The starting design is a minibinder of 86 residues that lays helices 1 and 3 across a largely hydrophobic sheet of its target, a bacterial stress responsive protein. Computation alone supplies the structures and every verdict on whether binding strengthens, weakens or holds.

Target: MLKHIVLWKIKNEFQGVPKYQLIQEFKEKLERLPELISDIIHLQVFVNFEGEGEQFCDICLFSIHADRDSLKRYDAHPEHQKVLSFAKNIVTERRVVDALS

Starting design: QSLSARANRLIDRMLDAMEEAERTKTASAMTTAYSEFMRFYEANKDDKALTKAYYDGRDDDDGGVSLRNALAVAKFFYRQLQRRYQ

Modelled complex:
């Protein structure tokens, strides 16, 4: 099993939309992926828009995939790419941890 | 064991502590896991030979763990559980 953890920082505003709403839209798009992508064994989204500390990321994806090849198919999946196109507009920082178990 | 493998085990313990906190409605397992990670981080953050070999910018390719990224994950999960179950 491969555990995939992604942390993002989100802009304070984009095209008049405030950060908390950008985070909620991103969270909703991420949470739909398990219905669309069979390479996702598990997916959870965690949000930290309370507290607004600059040392903390705003949103975390935790997902589980069968192996590295399954993660690569997930990464390349058209539905994942649509979510990345949205995220590109609002993300200021991204950090990844991959852990095989 | 490599630095990457040690960091992965500590992150796995924090993920296990998340599951335990949901089951027990307490953050004690996370406090323990976070303390173990922070001891590891503080012991290794200034070893430039180890940090350089570990932190070569290949996080995505080798499935390894950047120590800086692992710290960000540890802080994020610790804060989540402290706020939720404290």
């Amino acid at each position: 099993m491969l555990k995939h953890i992604v942390l993002w920082k989100i802009k304070n505003e984009f095209q008049g939309v405030p950060k908390y709403q950008l985070i909620q839209e991103f969270k909703e798009k991420l949470e739909r992926l398990p219905e669309l992508i069979s390479d996702i064994i598990h997916l959870q989204v965690f949000v930290n828009f309370e507290g607004e500390g600059e040392q903390f990321c705003d949103i975390c994806l935790f997902s589980i995939h069968a192996d590295r090849d399954s993660l690569k198919r997930y990464d390349a999946h058209p539905e994942h790419q649509k979510v990345l196109s949205f995220a590109k507009n609002i993300v200021t920082e991204r950090r990844v941890v991959d852990a095989l178990s | 064991q490599s630095l990457s493998a040690r960091a992965n085990r500590l992150i796995d313990r924090m993920l296990d502590a998340m599951e335990e906190a949901e089951r027990t409605k307490t953050a004690s397992a996370m406090t323990t896991a976070y303390s173990e990670f922070m001891r590891f981080y503080e012991a290794n953050k200034d070893d430039k030979a180890l940090t350089k070999a570990y932190y070569d910018g290949r996080d995505d390719d080798d499935g390894g763990v950047s120590l800086r990224n692992a710290l960000a994950v540890a802080k994020f999960f610790y804060r989540q559980l402290q706020r939720r179950y404290q």

On helix 1, L15 rests on target K3, I5 and F62, and D12 forms a salt bridge with K3. On helix 3, V73, F76 and F77 cover target residues including L7, F46, C60 and V97. All mutations are in the binder, and each candidate is built on and compared with the working design, the best so far.

The first candidate is I11L/D12L, on helix 1, where I11 grazes target I5 and D12 pairs with K3. The change is predicted to be neutral and is set aside. L12 packs against target K3, A99 and S101, while binder D16 takes over the salt bridge, perhaps offsetting the lost charge.

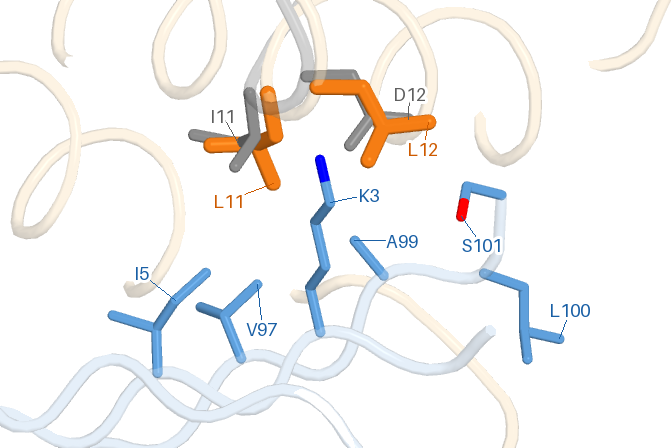
I11L/D12L beside target K3, I5, V97, A99 and S101, with old side chains gray, new ones orange and target residues blue. The close-ups each come from a single predicted structure, whose polar contacts are dashed; some don't hold up in repeat predictions, and the text doesn't count them.

N8R/E19M, also on helix 1, replaces an asparagine resting on target A99 and a glutamate with no steady partner. Predicted binding is about the same, so the working design stays. M19 reaches target F62 while R8 holds no lasting contact, so a gain and a loss may cancel.

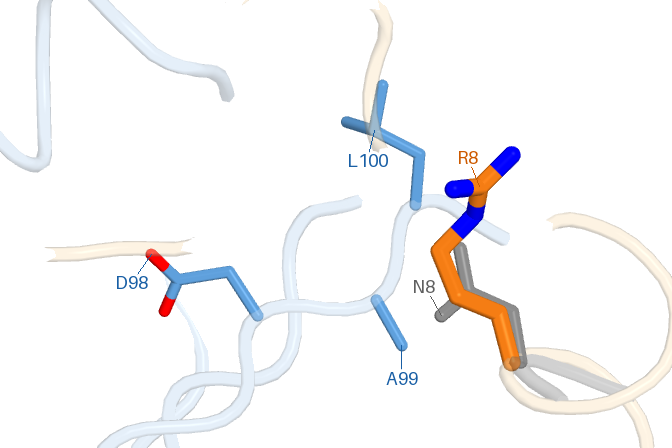
N8R near target D98, A99 and L100.

In M14F/E22Q, helix 1 gives up M14, which has no steady target contact, and E22, which only brushes target Q44. The modelled interface improves greatly, and this becomes the working design. Q22 hydrogen-bonds to Q44 and packs on target F46, plausibly because a neutral amide suits an aromatic neighbor better than a carboxylate does. F14 makes no steady target contact but could support the fold, and neither mutation can be credited alone. Binder N8 also gains a hydrogen bond to the target L100 backbone, and D12 one to S101.

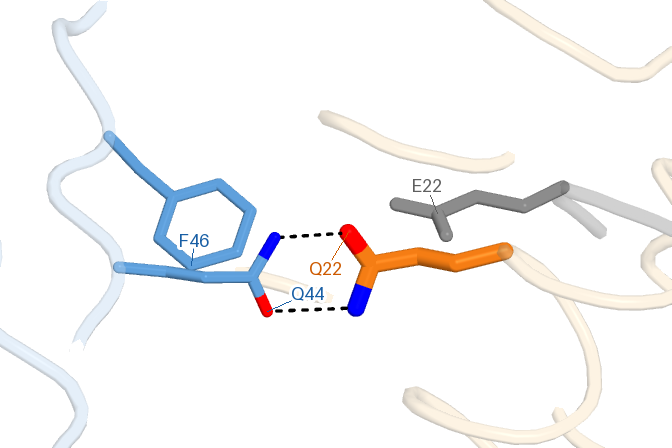
E22Q with target Q44 and F46.

N8R/A72L alters N8, now engaged with target A99 and L100, and helix 3's A72, which sits against target F56. The pair is expected to hurt badly. Both new side chains merely skim the target, and binder M18 and Q22 lose their packing on F46. The larger residues may unseat the helices.

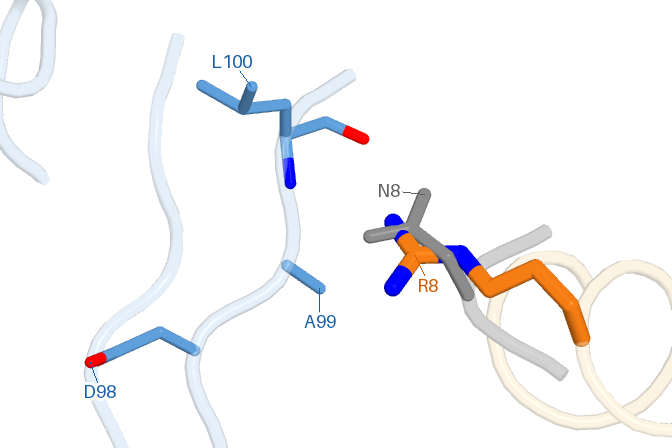
N8R alongside target D98, A99 and L100.

D12L/G57E removes the aspartate bonded to target K3 and S101, along with a loop glycine that grazes target R94 and V96. It is predicted to destabilize the complex strongly. L12 packs in place but cannot make those polar bonds, and E57 finds no steady partner. Losing glycine's flexibility may add to the cost.

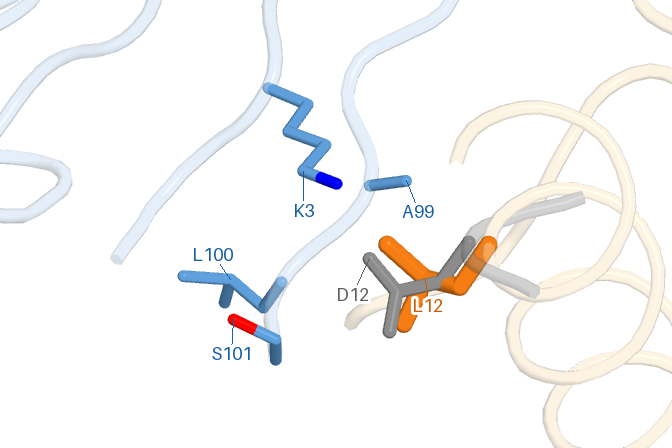
D12L among target K3, A99, L100 and S101.

N8R/G57E combines the same loop mutation with replacement of the asparagine at target A99 and L100. The modelled interface deteriorates sharply. R8 hydrogen-bonds to the target D98 backbone instead and E57 only brushes R94, while binder D12 loses both K3 and S101. That disturbed network is a likely cause.

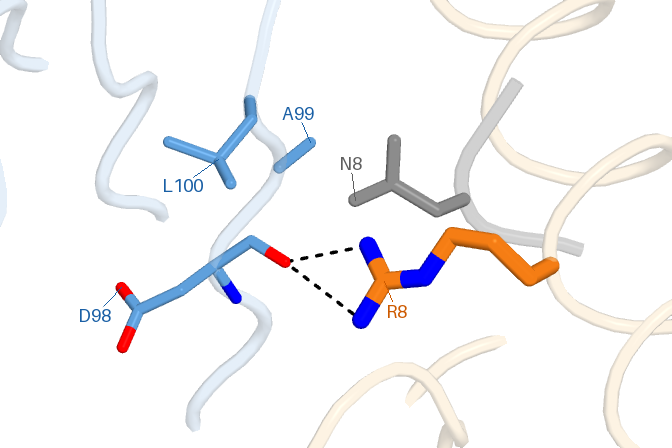
N8R next to target D98, A99 and L100.

V65F/F76L changes a loop valine lightly touching target V97 and D98, and the helix 3 phenylalanine packed against target F46, N48, C57 and C60. The prediction is strongly deleterious. F65 has no stable contact, and L76 keeps N48 and C60 but loses F46 and C57. Leucine probably fills this site less well than an aromatic ring.

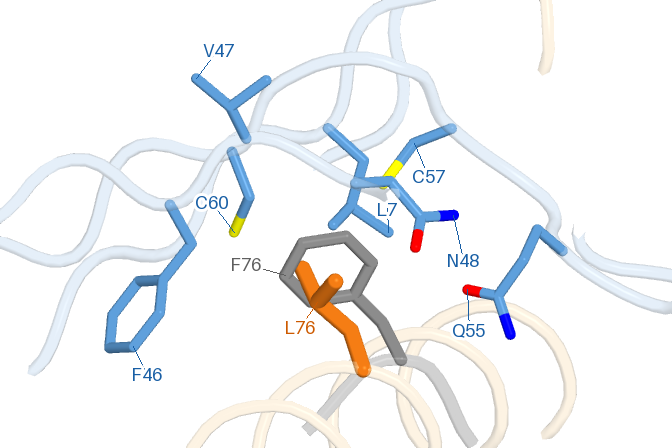
F76L with target L7, F46, N48, C57 and C60.

V73W/R79T acts on helix 3, where V73 nestles among target I5, L7 and V97, and R79 forms a salt bridge with target E52. Expected binding falls steeply. The model cannot place the binder reliably, so new contacts are unknown. Tryptophan may be too large here, and threonine lacks arginine's charge.

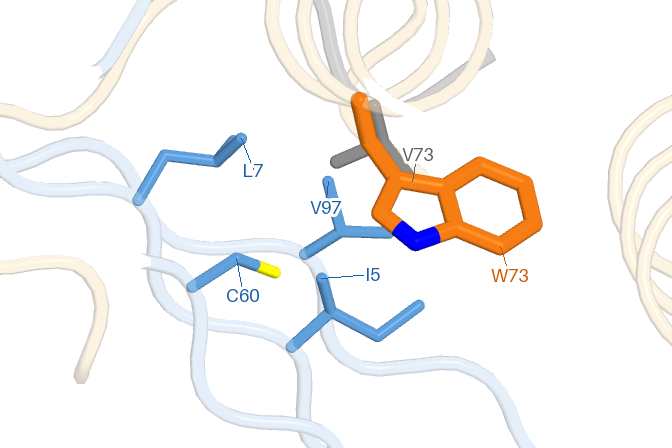
V73W with target I5, L7, C60 and V97.

In D16F/R84H, the outgoing residues are helix 1's D16, salt-bridged to target K3, and helix 3's R84, at the fringe of target F49. This is expected to hurt considerably. Neither replacement holds a contact, and binder D12 lets go of S101. Removing an acid beside the lysine seems the likelier cause.

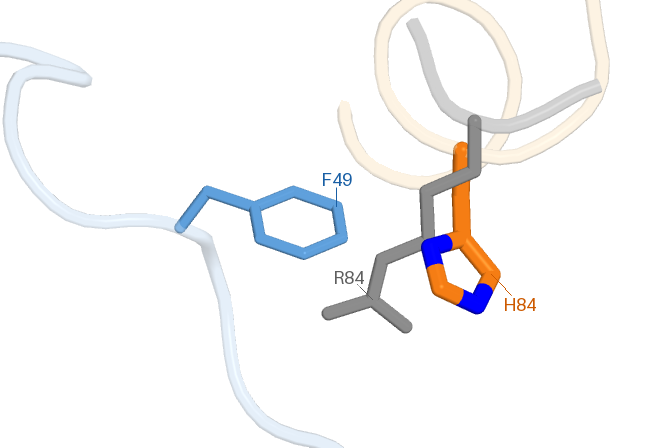
R84H near target F49, with the old binder laid onto the new pose.

A72S/F76L replaces the alanine against target F56 and the phenylalanine in the F46 and C60 patch. The complex is predicted to be much less stable, and no trustworthy binding arrangement emerges. A polar serine and a smaller leucine may both weaken hydrophobic packing, though their effects cannot be separated.

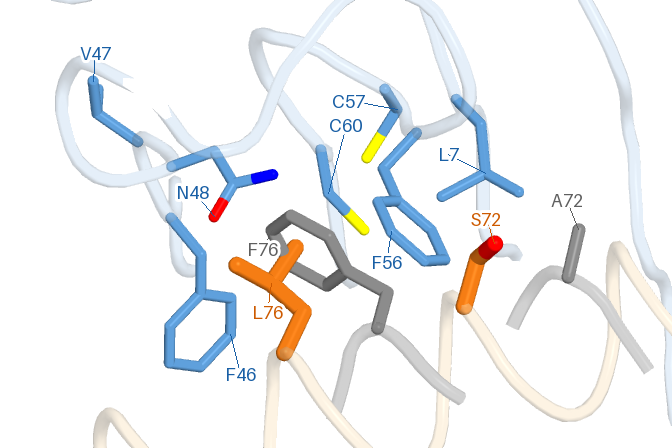
A72S/F76L with target F46, N48, F56, C57 and C60.

L15T/V73Y changes central residues on both helices: L15 lies on target K3 and I5, and V73 on I5, L7 and V97. The modelled interface deteriorates severely. T15 packs only on target F62 and Y73 only on I5. As with tryptophan, a large ring at binder position 73 may simply not fit.

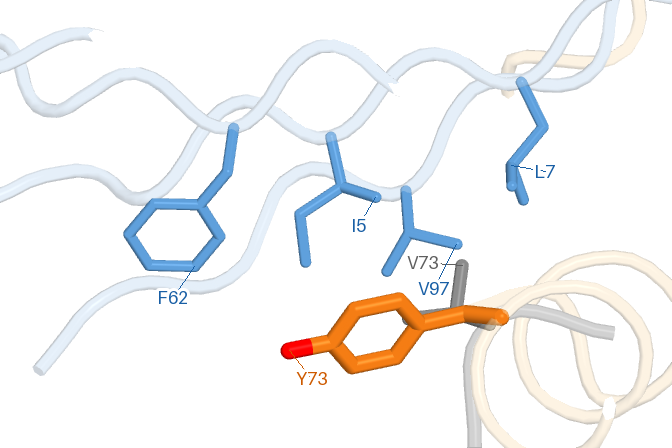
V73Y beside target I5, L7, F62 and V97.

D12E/L15M lengthens the acid that holds target K3 and S101 and swaps the leucine on K3 and I5. These conservative mutations are predicted to be highly deleterious. E12 keeps the salt bridge but loses S101, suggesting that length matters as well as charge. M15 retains leucine's contacts and adds target F62, yet binder E19 loses F62 and Q22 loses F46.

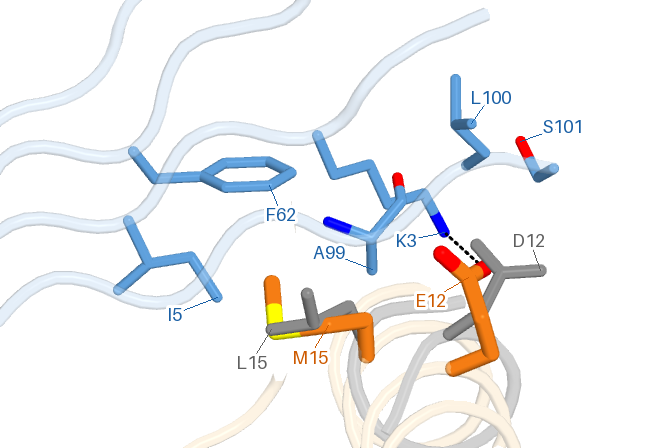
D12E/L15M with target K3, I5, F62 and S101.

N8D/D59E alters the amide bonded to the target L100 backbone and a loop aspartate that hydrogen-bonds to the backbone of target D98, close to its like charge. A large loss of binding is predicted. The binder shifts and both hydrogen bonds vanish, leaving D8 on A99 and E59 grazing R94. Aspartate's inability to donate a hydrogen bond as asparagine does may contribute.

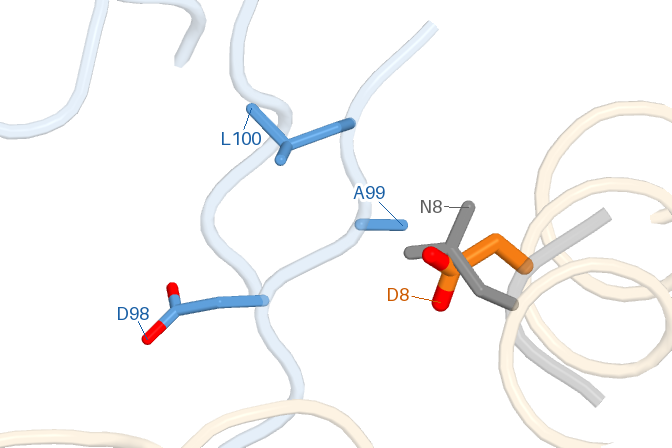
N8D by target D98, A99 and L100.

D12L/A17G again replaces the partner of target K3 and S101, this time with a helix 1 alanine that has no steady contact. It is expected to hurt, though less severely than D12L/G57E. L12 once more trades polar bonds for packing, and G17, still without a partner, may loosen the helix.

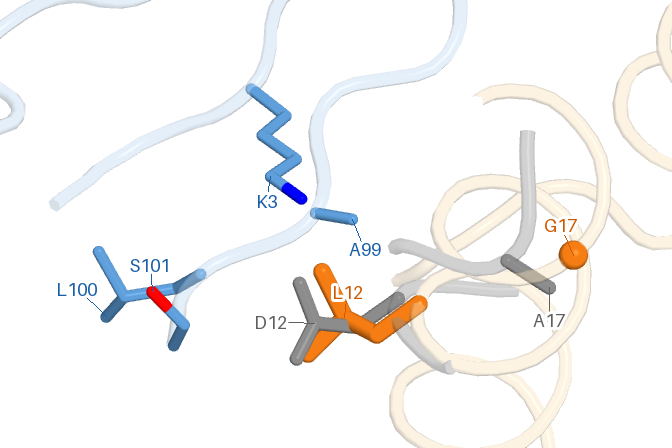
D12L against target K3, A99, L100 and S101.

E19M/R68P changes helix 1's E19, now lying on target F62, and the binder's R68, which brushes target R95 from helix 3. The pair is predicted to be beneficial and joins the working design. M19 stays on F62, P68 still only skims R95, and binder R79 regains target F56. Methionine probably suits the aromatic surface better, while proline may stiffen the helix's start or remove repulsion from R95. Neither effect is isolated.

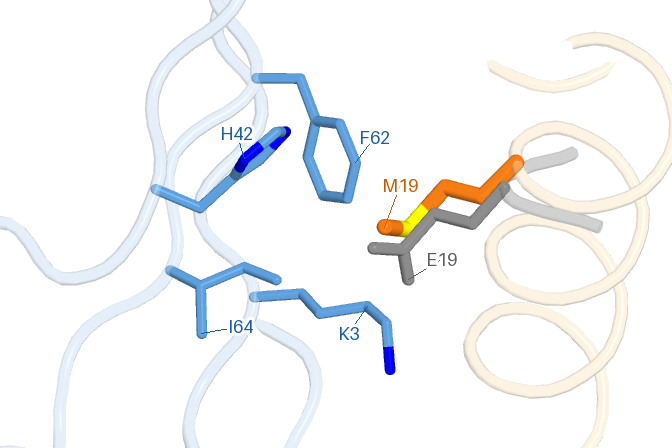
E19M with target K3, H42, F62 and I64.

I11L/D12L returns on this background, where I11 packs on target V97 and D12 holds K3 and S101. Now the modelled interface deteriorates heavily, and the working design stands. Both leucines pack on target A99, but binder N8 loses A99, L15 loses K3 and M18 loses F62. The earlier tolerance may reflect that D12 then had no S101 bond to give up.

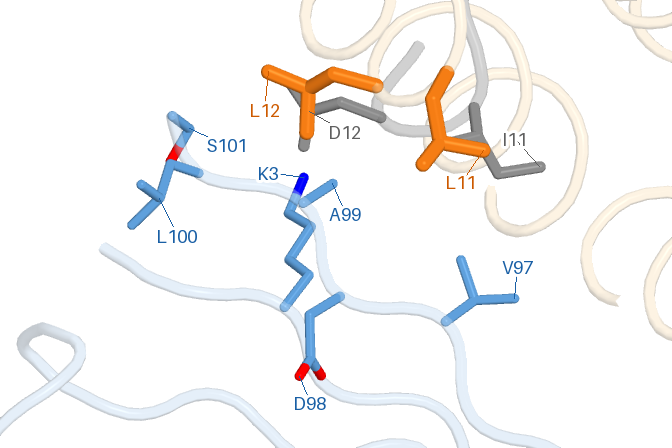
I11L/D12L among target K3, V97, A99 and S101.

The best design overall carries M14F/E19M/E22Q/R68P. It is predicted to bind far better than the start, with a confidently modelled interface.

Final design: QSLSARANRLIDRFLDAMMEAQRTKTASAMTTAYSEFMRFYEANKDDKALTKAYYDGRDDDDGGVSLPNALAVAKFFYRQLQRRYQ

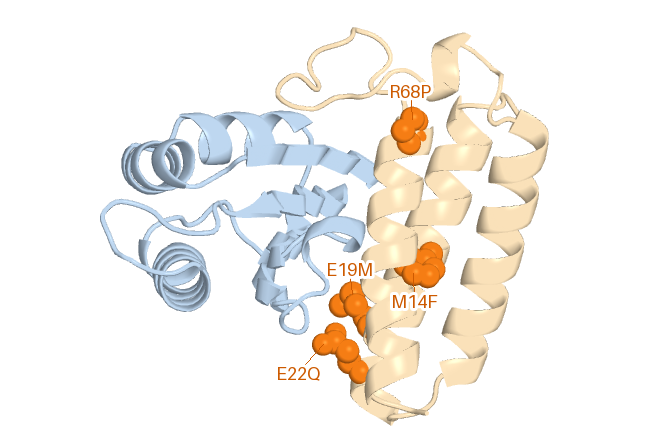
The final complex, with the target pale blue, the binder pale orange and side chains that differ from the start as orange spheres.

For this target, the predictions favor a closely fitted hydrophobic center: compact V73 among target I5, L7 and V97, aromatic F76 and F77 over F46 and C60, and L15 on K3 and I5. Beside it they favor uncharged side chains, with binder M19 on target F62 and Q22 on F46, although these arrived alongside P68 and F14 respectively.

At the rim, the favored design keeps binder N8 at the target L100 backbone, D12 at K3 and S101, D16 at K3, N69 at R95 and V96, and R79 at E52. The predictions argue against large rings at binder position 73, leucine at 76, enlarged or polar residues at 72 and glutamate at 57. They also disfavor replacing N8 or D12 once their hydrogen bonds have formed. Because every candidate pairs mutations, these preferences for individual positions remain inferences.